Engineer: A tyrosine is the only aromatic residue in this site, a patch of strands and loops on a bacterial sporulation protein. The binder is a nanobody, numbered sequentially rather than by an antibody scheme.

The target sequence is: MNNCFTQTVSEICGLEATTLITGYKYSVYNGHAVVVEGHKGIAVYNDCNVCFSLKKGKLAVKGSSLSVRCLEKDFAVIVGNIASVAVDNG

The starting nanobody is: QVKLEESGGGLVQAGGSLRLSCAASGRTSSISNMGWFRQTPGKERELVAAISLSDGSPHYADSVKGRFTISRDNAKSTVYLQMNSLKPEDTAVYYCAAKEKYGPFDYWGPGTQVTVSS

Folding the sequences together gives this model.
Amino acid sequence: MNNCFTQTVSEICGLEATTLITGYKYSVYNGHAVVVEGHKGIAVYNDCNVCFSLKKGKLAVKGSSLSVRCLEKDFAVIVGNIASVAVDNG
Amino acid sequence: QVKLEESGGGLVQAGGSLRLSCAASGRTSSISNMGWFRQTPGKERELVAAISLSDGSPHYADSVKGRFTISRDNAKSTVYLQMNSLKPEDTAVYYCAAKEKYGPFDYWGPGTQVTVSS
Repeated sequence: MNNCFTQTVSEICGLEATTLITGYKYSVYNGHAVVVEGHKGIAVYNDCNVCFSLKKGKLAVKGSSLSVRCLEKDFAVIVGNIASVAVDNG
Repeated sequence: QVKLEESGGGLVQAGGSLRLSCAASGRTSSISNMGWFRQTPGKERELVAAISLSDGSPHYADSVKGRFTISRDNAKSTVYLQMNSLKPEDTAVYYCAAKEKYGPFDYWGPGTQVTVSS
């Protein structure tokens, strides 16, 4: 992640830079892939729903033909037909 | 090129325990994660638990968290699922599954039946 980008977003949003670096992030690519950073593990995984635990709350990736192509301690890549990505803050 | 074989399924009363084992053979050096999925008739397979073969990081479905524990042996060719506090809704065919680092879960065992009676 670009340190200049993180500092800029922190200033715009009024957040400390460590909040953006130490939290979670997801990126959606053209409805075909979701990259998740900073997750605390998979909570649900089937063909239409891949849900991750976060430090607080959940991140739900919904769609069809979903598969997890990379699954590491705090990094994951989901591919398929992405219908929605939602955060449930609890 | 990777073959998976489960064992340890069976019939158990609610509140009981079972331990599933999965042995992997063949070209296992490319496998990044192994785990367990389960399926009831008329429903799609769902993840139960998965474990990284490089650092041992586990992942659990919410429905089993706190009751099931996934583990691996020191040689990293066998994974286990310790299933405690079993409930009737845990009744399913349990499949061992494996994936290569950037691939989907493509390798599947034949499945083992777990039946939890009330």

How do they meet?

Analyst: All structures and outcomes here are computed, not measured, so real binding may differ. The target's Tyr45 lies against the binder's Phe37, Leu47 and Phe105. The binder's Asp62 forms a salt bridge with target Lys58, CDR2 reaches Ile42, Leu71 and Lys73, and CDR3 lies along Arg69 and Cys70.

Engineer: What does N33D with G103S do to target engagement?

Analyst: Probably much weaker engagement. The binder's Asn33, in CDR1, hydrogen-bonds to the backbone of target Leu71, while Gly103, in CDR3, grazes Val68 and Arg69. The variant has no reliable pose, and either mutation could be responsible.

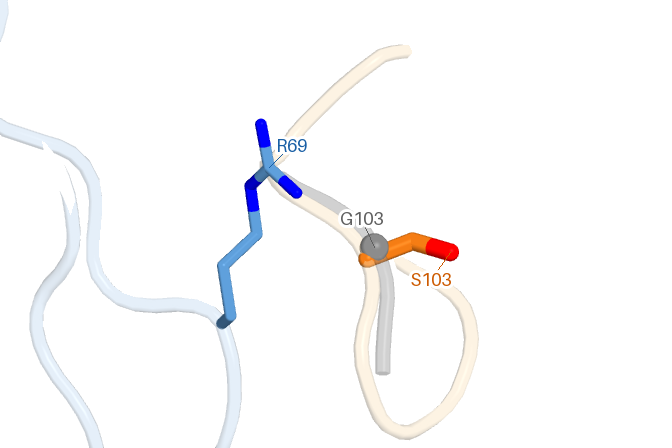
G103S near target Arg69, overlaid on the earlier pose, with the old side chain gray, the new one orange and the target blue. Only one of the repeated predictions is pictured each time, with dashes for its possible hydrogen bonds; the text goes by what most predictions agree on, which may be fewer bonds.

Engineer: What is the expected affinity change for Y102R?

Analyst: A predicted decrease. The binder's Tyr102 rests on target Cys70, whereas arginine only brushes Arg69. Losing the ring and bringing like charges together may both cost something.

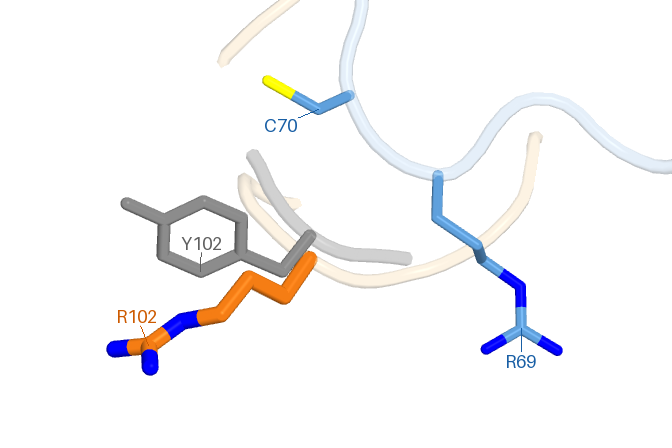
Y102R with target Arg69 and Cys70.

Engineer: Would P104I tighten or loosen the grip on the target?

Analyst: Loosen it greatly, by prediction. The binder's Pro104 sits against target Arg69, and with isoleucine no dependable pose emerges. Proline restricts the backbone, so it may hold CDR3 in shape.

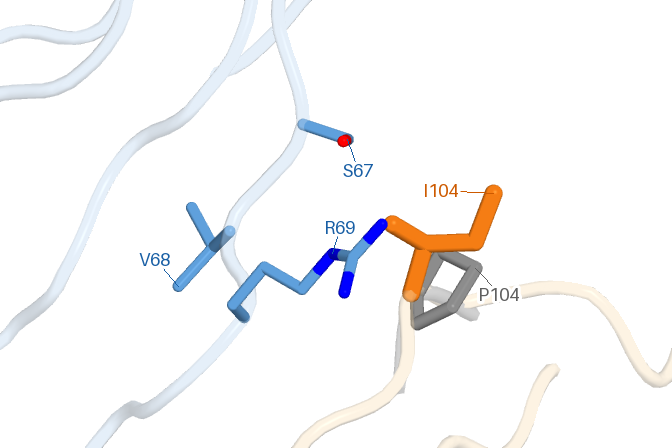
P104I with target Ser67, Val68 and Arg69.

Engineer: And the consequence of P104L for engagement?

Analyst: Probably far weaker engagement. Leucine also leaves the pose uncertain, suggesting that hydrophobicity alone cannot replace proline against Arg69.

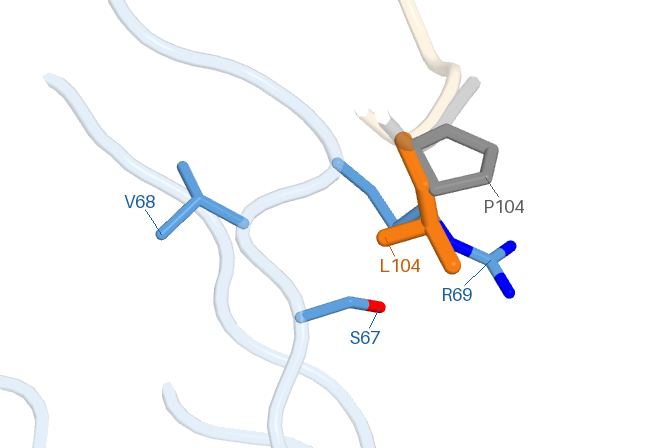
P104L overlaid on the earlier pose, with target Ser67, Val68 and Arg69.

Engineer: What affinity change is expected for K99M?

Analyst: A predicted increase, making this the best design so far. The binder's Lys99, in CDR3, lies against target Arg69 and hydrogen-bonds to its backbone. Methionine instead nestles against Cys70 and Leu71. The binder's Gly103 gains a backbone-to-backbone hydrogen bond with Arg69, and Asn33 now presses on Leu71, although Asp62 loses its packing on Ala43. An uncharged, flexible chain plausibly suits the nonpolar patch, and it removes a positive charge beside the arginine.

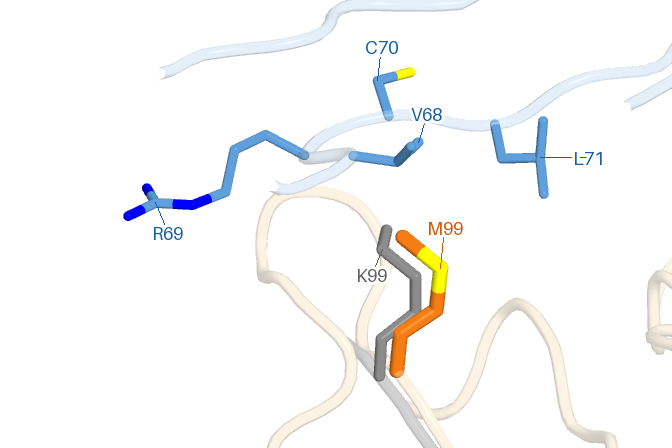
K99M with target Val68, Arg69, Cys70 and Leu71.

Engineer: With K99M carried forward, would N33F plus H59L tighten or loosen the grip?

Analyst: Loosen it considerably, the prediction says. The binder's Phe33 still touches target Leu71 but lacks asparagine's hydrogen bond. In CDR2, His59 contacts Gly41 and Leu71 and bonds to the backbone of Ile42, whereas leucine keeps only Leu71. The binder's Lys65 also loses a hydrogen bond to Ser53. Lost polar contacts may be the cause, but the mutations cannot be judged separately.

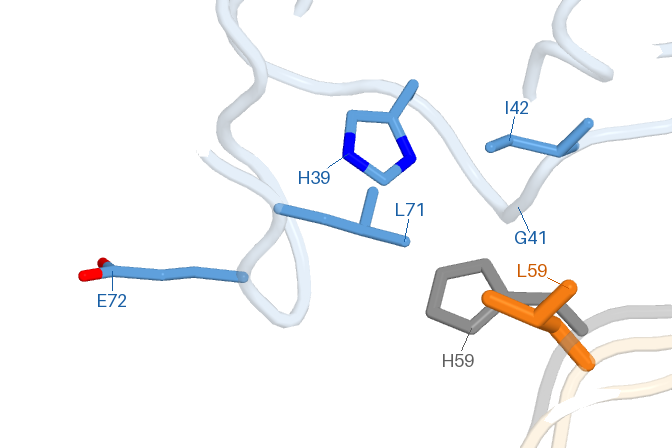
H59L with target Gly41, Ile42 and Leu71.

Engineer: How does G103W affect engagement?

Analyst: Probably much weaker engagement than the best design so far. Tryptophan merely skims target Val68 and Arg69, and glycine's backbone bond to Arg69 disappears. The binder's Asn33 and Met99 both stop packing on Leu71, so the bulky ring seems to disturb the fit beyond its own position.

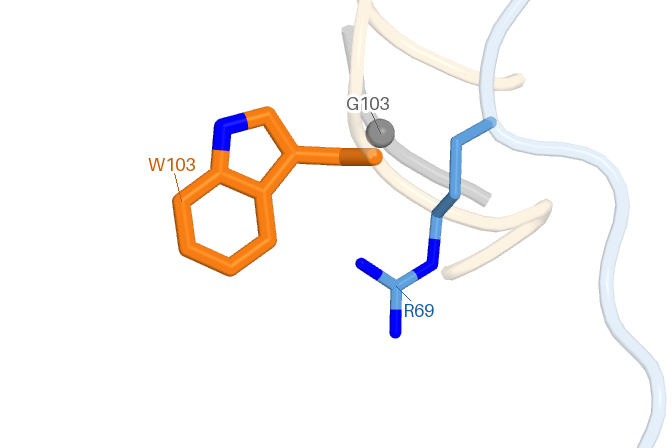
G103W with target Arg69.

Engineer: What is the expected affinity change for N33R with H59D?

Analyst: A predicted decrease. The binder's Arg33 keeps both the hydrogen bond and the packing with target Leu71. Asp59 still bonds to the Ile42 backbone, but leans on that residue in place of Gly41 and Leu71. The binder's Met99 shifts from Leu71 to Val68, and Lys65 loses its bond to Ser53 while Glu44 gains one to Asn46. Keeping the hydrogen bonds at 33 and 59 is apparently not enough, though neither mutation can be singled out.

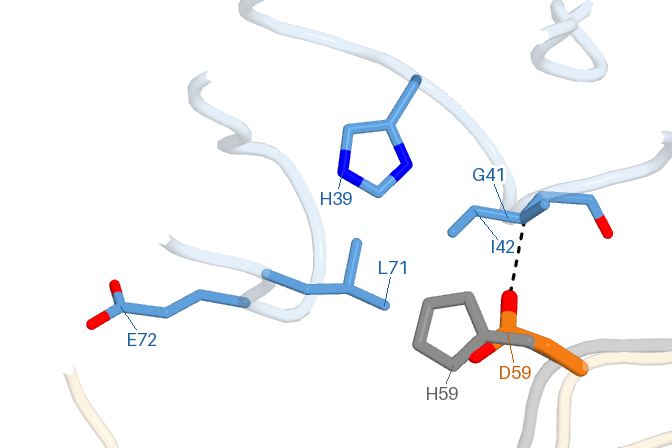
H59D with target Gly41, Ile42 and Leu71.

Engineer: Would D55H tighten or loosen the grip?

Analyst: It is predicted to loosen it. The binder's Asp55, in CDR2, is only just within reach of target Lys73, and histidine makes no lasting contact. So faint a contact explains little, though a negative charge near that lysine may help.

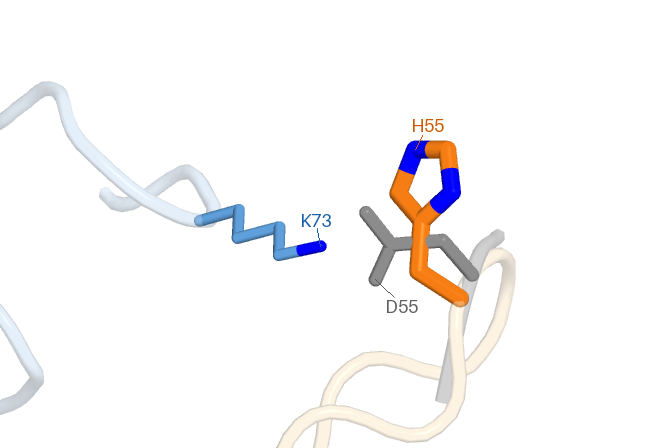
D55H with target Lys73.

Engineer: Predict the consequence of G103D for engagement.

Analyst: Probably far weaker engagement. An acid might seem a natural partner for target Arg69, but aspartate hardly reaches it or Val68. The backbone bond to Arg69 passes from the binder's position 103 to Tyr102, and Met99 leaves Leu71, which suggests that the loop shifts.

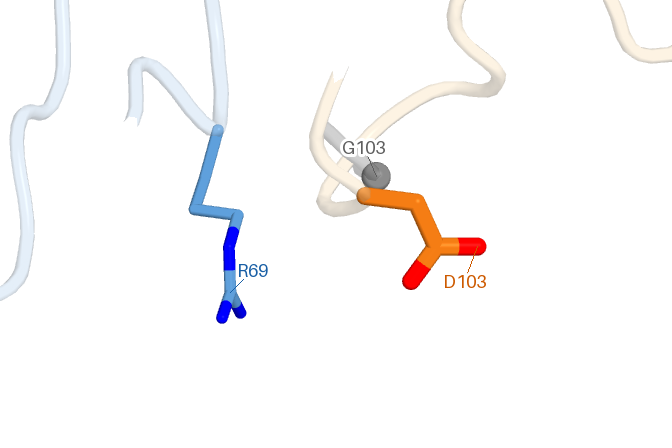
G103D with target Arg69.

Engineer: What affinity change is expected for G103L?

Analyst: A predicted decrease, milder than with tryptophan or aspartate. Leucine makes only glancing contact with target Val68 and Arg69, and the binder's Tyr102 again takes over the backbone bond. Asp55 gains a hydrogen bond to the target's Lys73 backbone, but Asp62 loses its own to Ala43, and Asn33 and Met99 no longer pack on Leu71. Glycine's small size or backbone freedom seems to be what lets the loop settle.

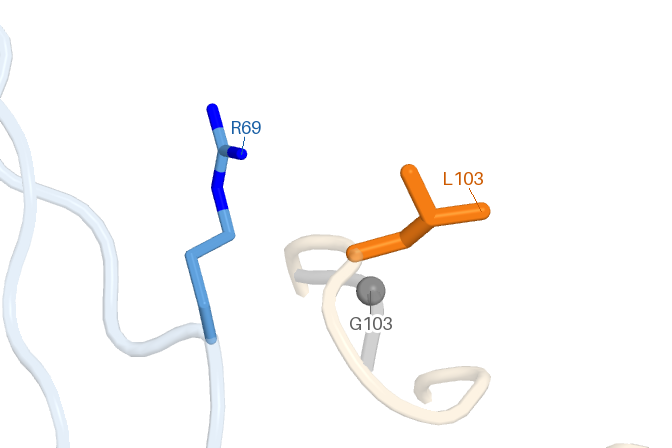
G103L with target Arg69.

Engineer: Would Y102G tighten or loosen the grip?

Analyst: Loosen it, in the prediction. In the best design so far, the binder's Tyr102 touches target Arg69 and Cys70 only lightly. Glycine here takes the Arg69 backbone bond from Gly103, and Asn33 and Met99 lose their packing on Leu71. The binder's Ser52 and Ser54 gain hydrogen bonds to target Glu72, but Asp55 comes close to that like charge. Tyrosine may do more to position the loop than its light contacts suggest.

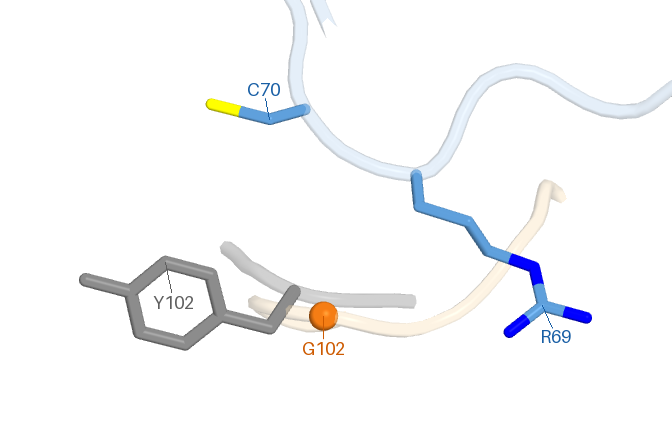
Y102G with target Arg69 and Cys70.

Engineer: What does P104V mean for engagement?

Analyst: Probably much weaker engagement. Valine keeps proline's contact with target Arg69 and adds Ser67, yet the neighboring Gly103 loses its backbone bond to Arg69. That fits the idea that proline's value lies in shaping the loop.

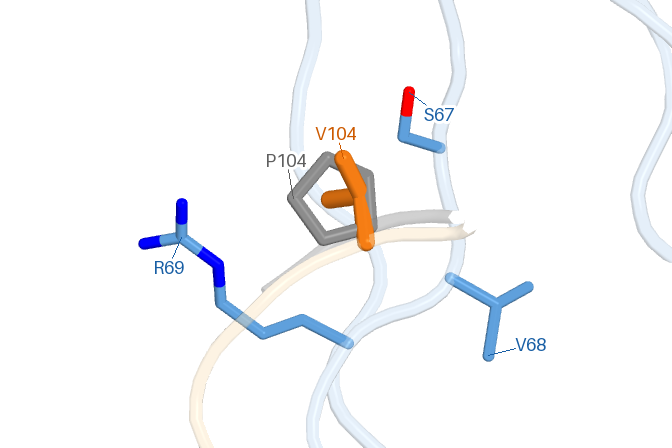
P104V with target Ser67, Val68 and Arg69, the old binder overlaid on the new pose.

Engineer: What is the expected affinity change for H59F with F105T?

Analyst: A large predicted decrease, with no trustworthy pose. Phenylalanine at the binder's position 59 lacks a polar group for bonding to target Ile42, and threonine at 105 removes a ring that lies against Tyr45. Either or both could account for it.

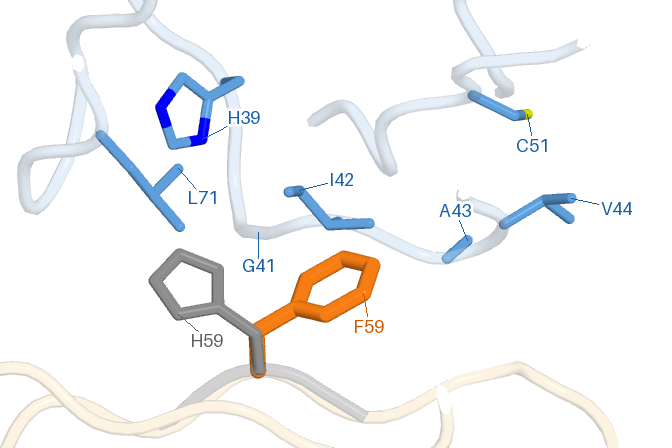
H59F overlaid on the earlier pose, with target Gly41, Ile42 and Leu71.

Engineer: Would P104Y tighten or loosen the grip?

Analyst: Loosen it sharply, as modelled. Tyrosine could in principle stack against target Arg69, where proline rests, but the complex has no well-defined pose. An aromatic ring presumably cannot supply proline's backbone constraint.

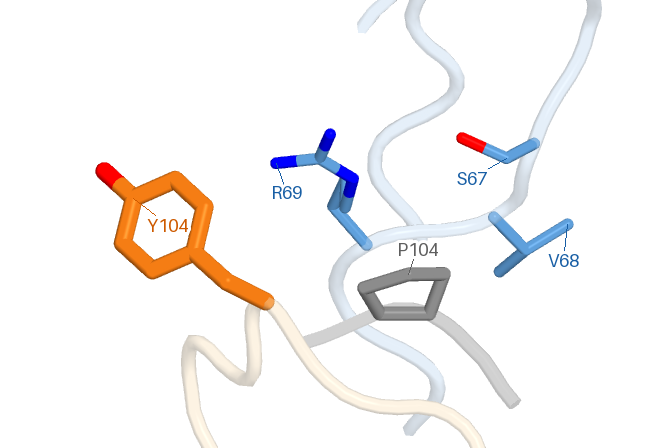
P104Y overlaid on the earlier pose, with target Ser67, Val68 and Arg69.

Engineer: Predict the consequence of D55F with P104I for engagement.

Analyst: Probably far weaker engagement. The binder gives up the acid near target Lys73 and the proline against Arg69, and the pose is unresolved. P104I alone does the same to the starting design, so it may suffice here, leaving the effect of D55F unknown.

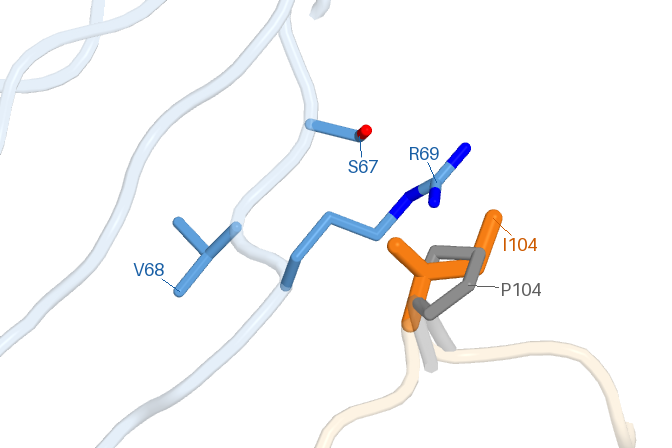
P104I overlaid on the earlier pose, with target Ser67, Val68 and Arg69.

Engineer: What affinity change is expected for S57W with H59N?

Analyst: A predicted increase, so both mutations are kept. In the best design so far, the binder's Ser57 scarcely meets target Lys73, whereas tryptophan lies against it. A broad ring suits lysine's long hydrocarbon stem and positive tip. Asn59 gives up histidine's contact with Leu71 but retains Gly41 and the hydrogen bond to the Ile42 backbone. How the gain divides between the mutations is unknown.

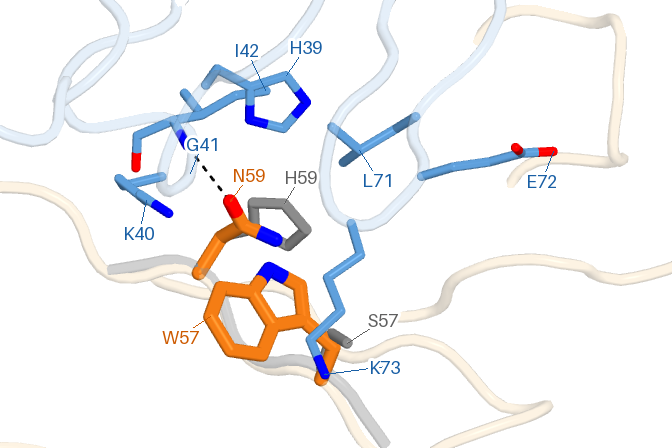
S57W and H59N with target Gly41, Ile42, Leu71 and Lys73.

Engineer: Which design is best overall?

Analyst: The one combining K99M, S57W and H59N. It is predicted to bind far better than the start, with a confidently modelled interface.

Its sequence is: QVKLEESGGGLVQAGGSLRLSCAASGRTSSISNMGWFRQTPGKERELVAAISLSDGWPNYADSVKGRFTISRDNAKSTVYLQMNSLKPEDTAVYYCAAMEKYGPFDYWGPGTQVTVSS

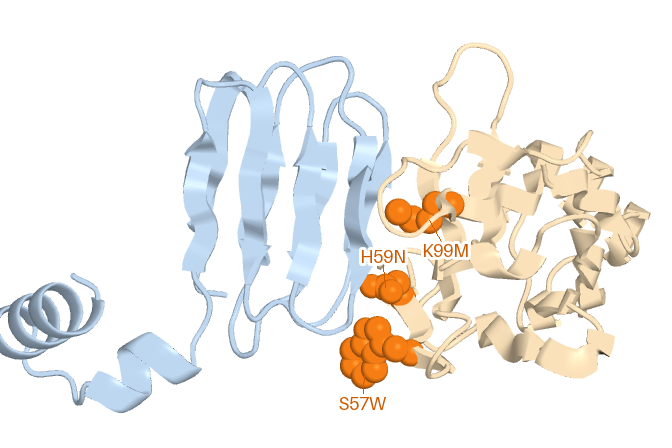
The whole final complex, with the target pale blue, the binder pale orange and the side chains that differ from the start as orange spheres.

Engineer: So what does this target want from a binder?

Analyst: The predictions favor a CDR3 that lies closely along the target's strand from Arg69 to Leu71. That means uncharged Met99 against Cys70 and Leu71, aromatic Tyr102 by Cys70, Gly103 bonding to the Arg69 backbone, and Pro104 resting on that arginine.

They also favor polar side chains, the binder's Asn33 and Asn59, that bond to the backbones of target Leu71 and Ile42, with Trp57 covering Lys73, though none of these is changed in isolation. The binder's Phe37, Leu47 and Phe105 surround target Tyr45, and Asp62 pairs with Lys58, contacts present in both the starting and final models.

The predictions argue against adding a side chain at 103, replacing Pro104, placing a positive charge at 99 or 102, stripping the ring from 102, or trading Asp55 for histidine. New contacts elsewhere appear to be a poor exchange for the loop's fit along Arg69 and Leu71.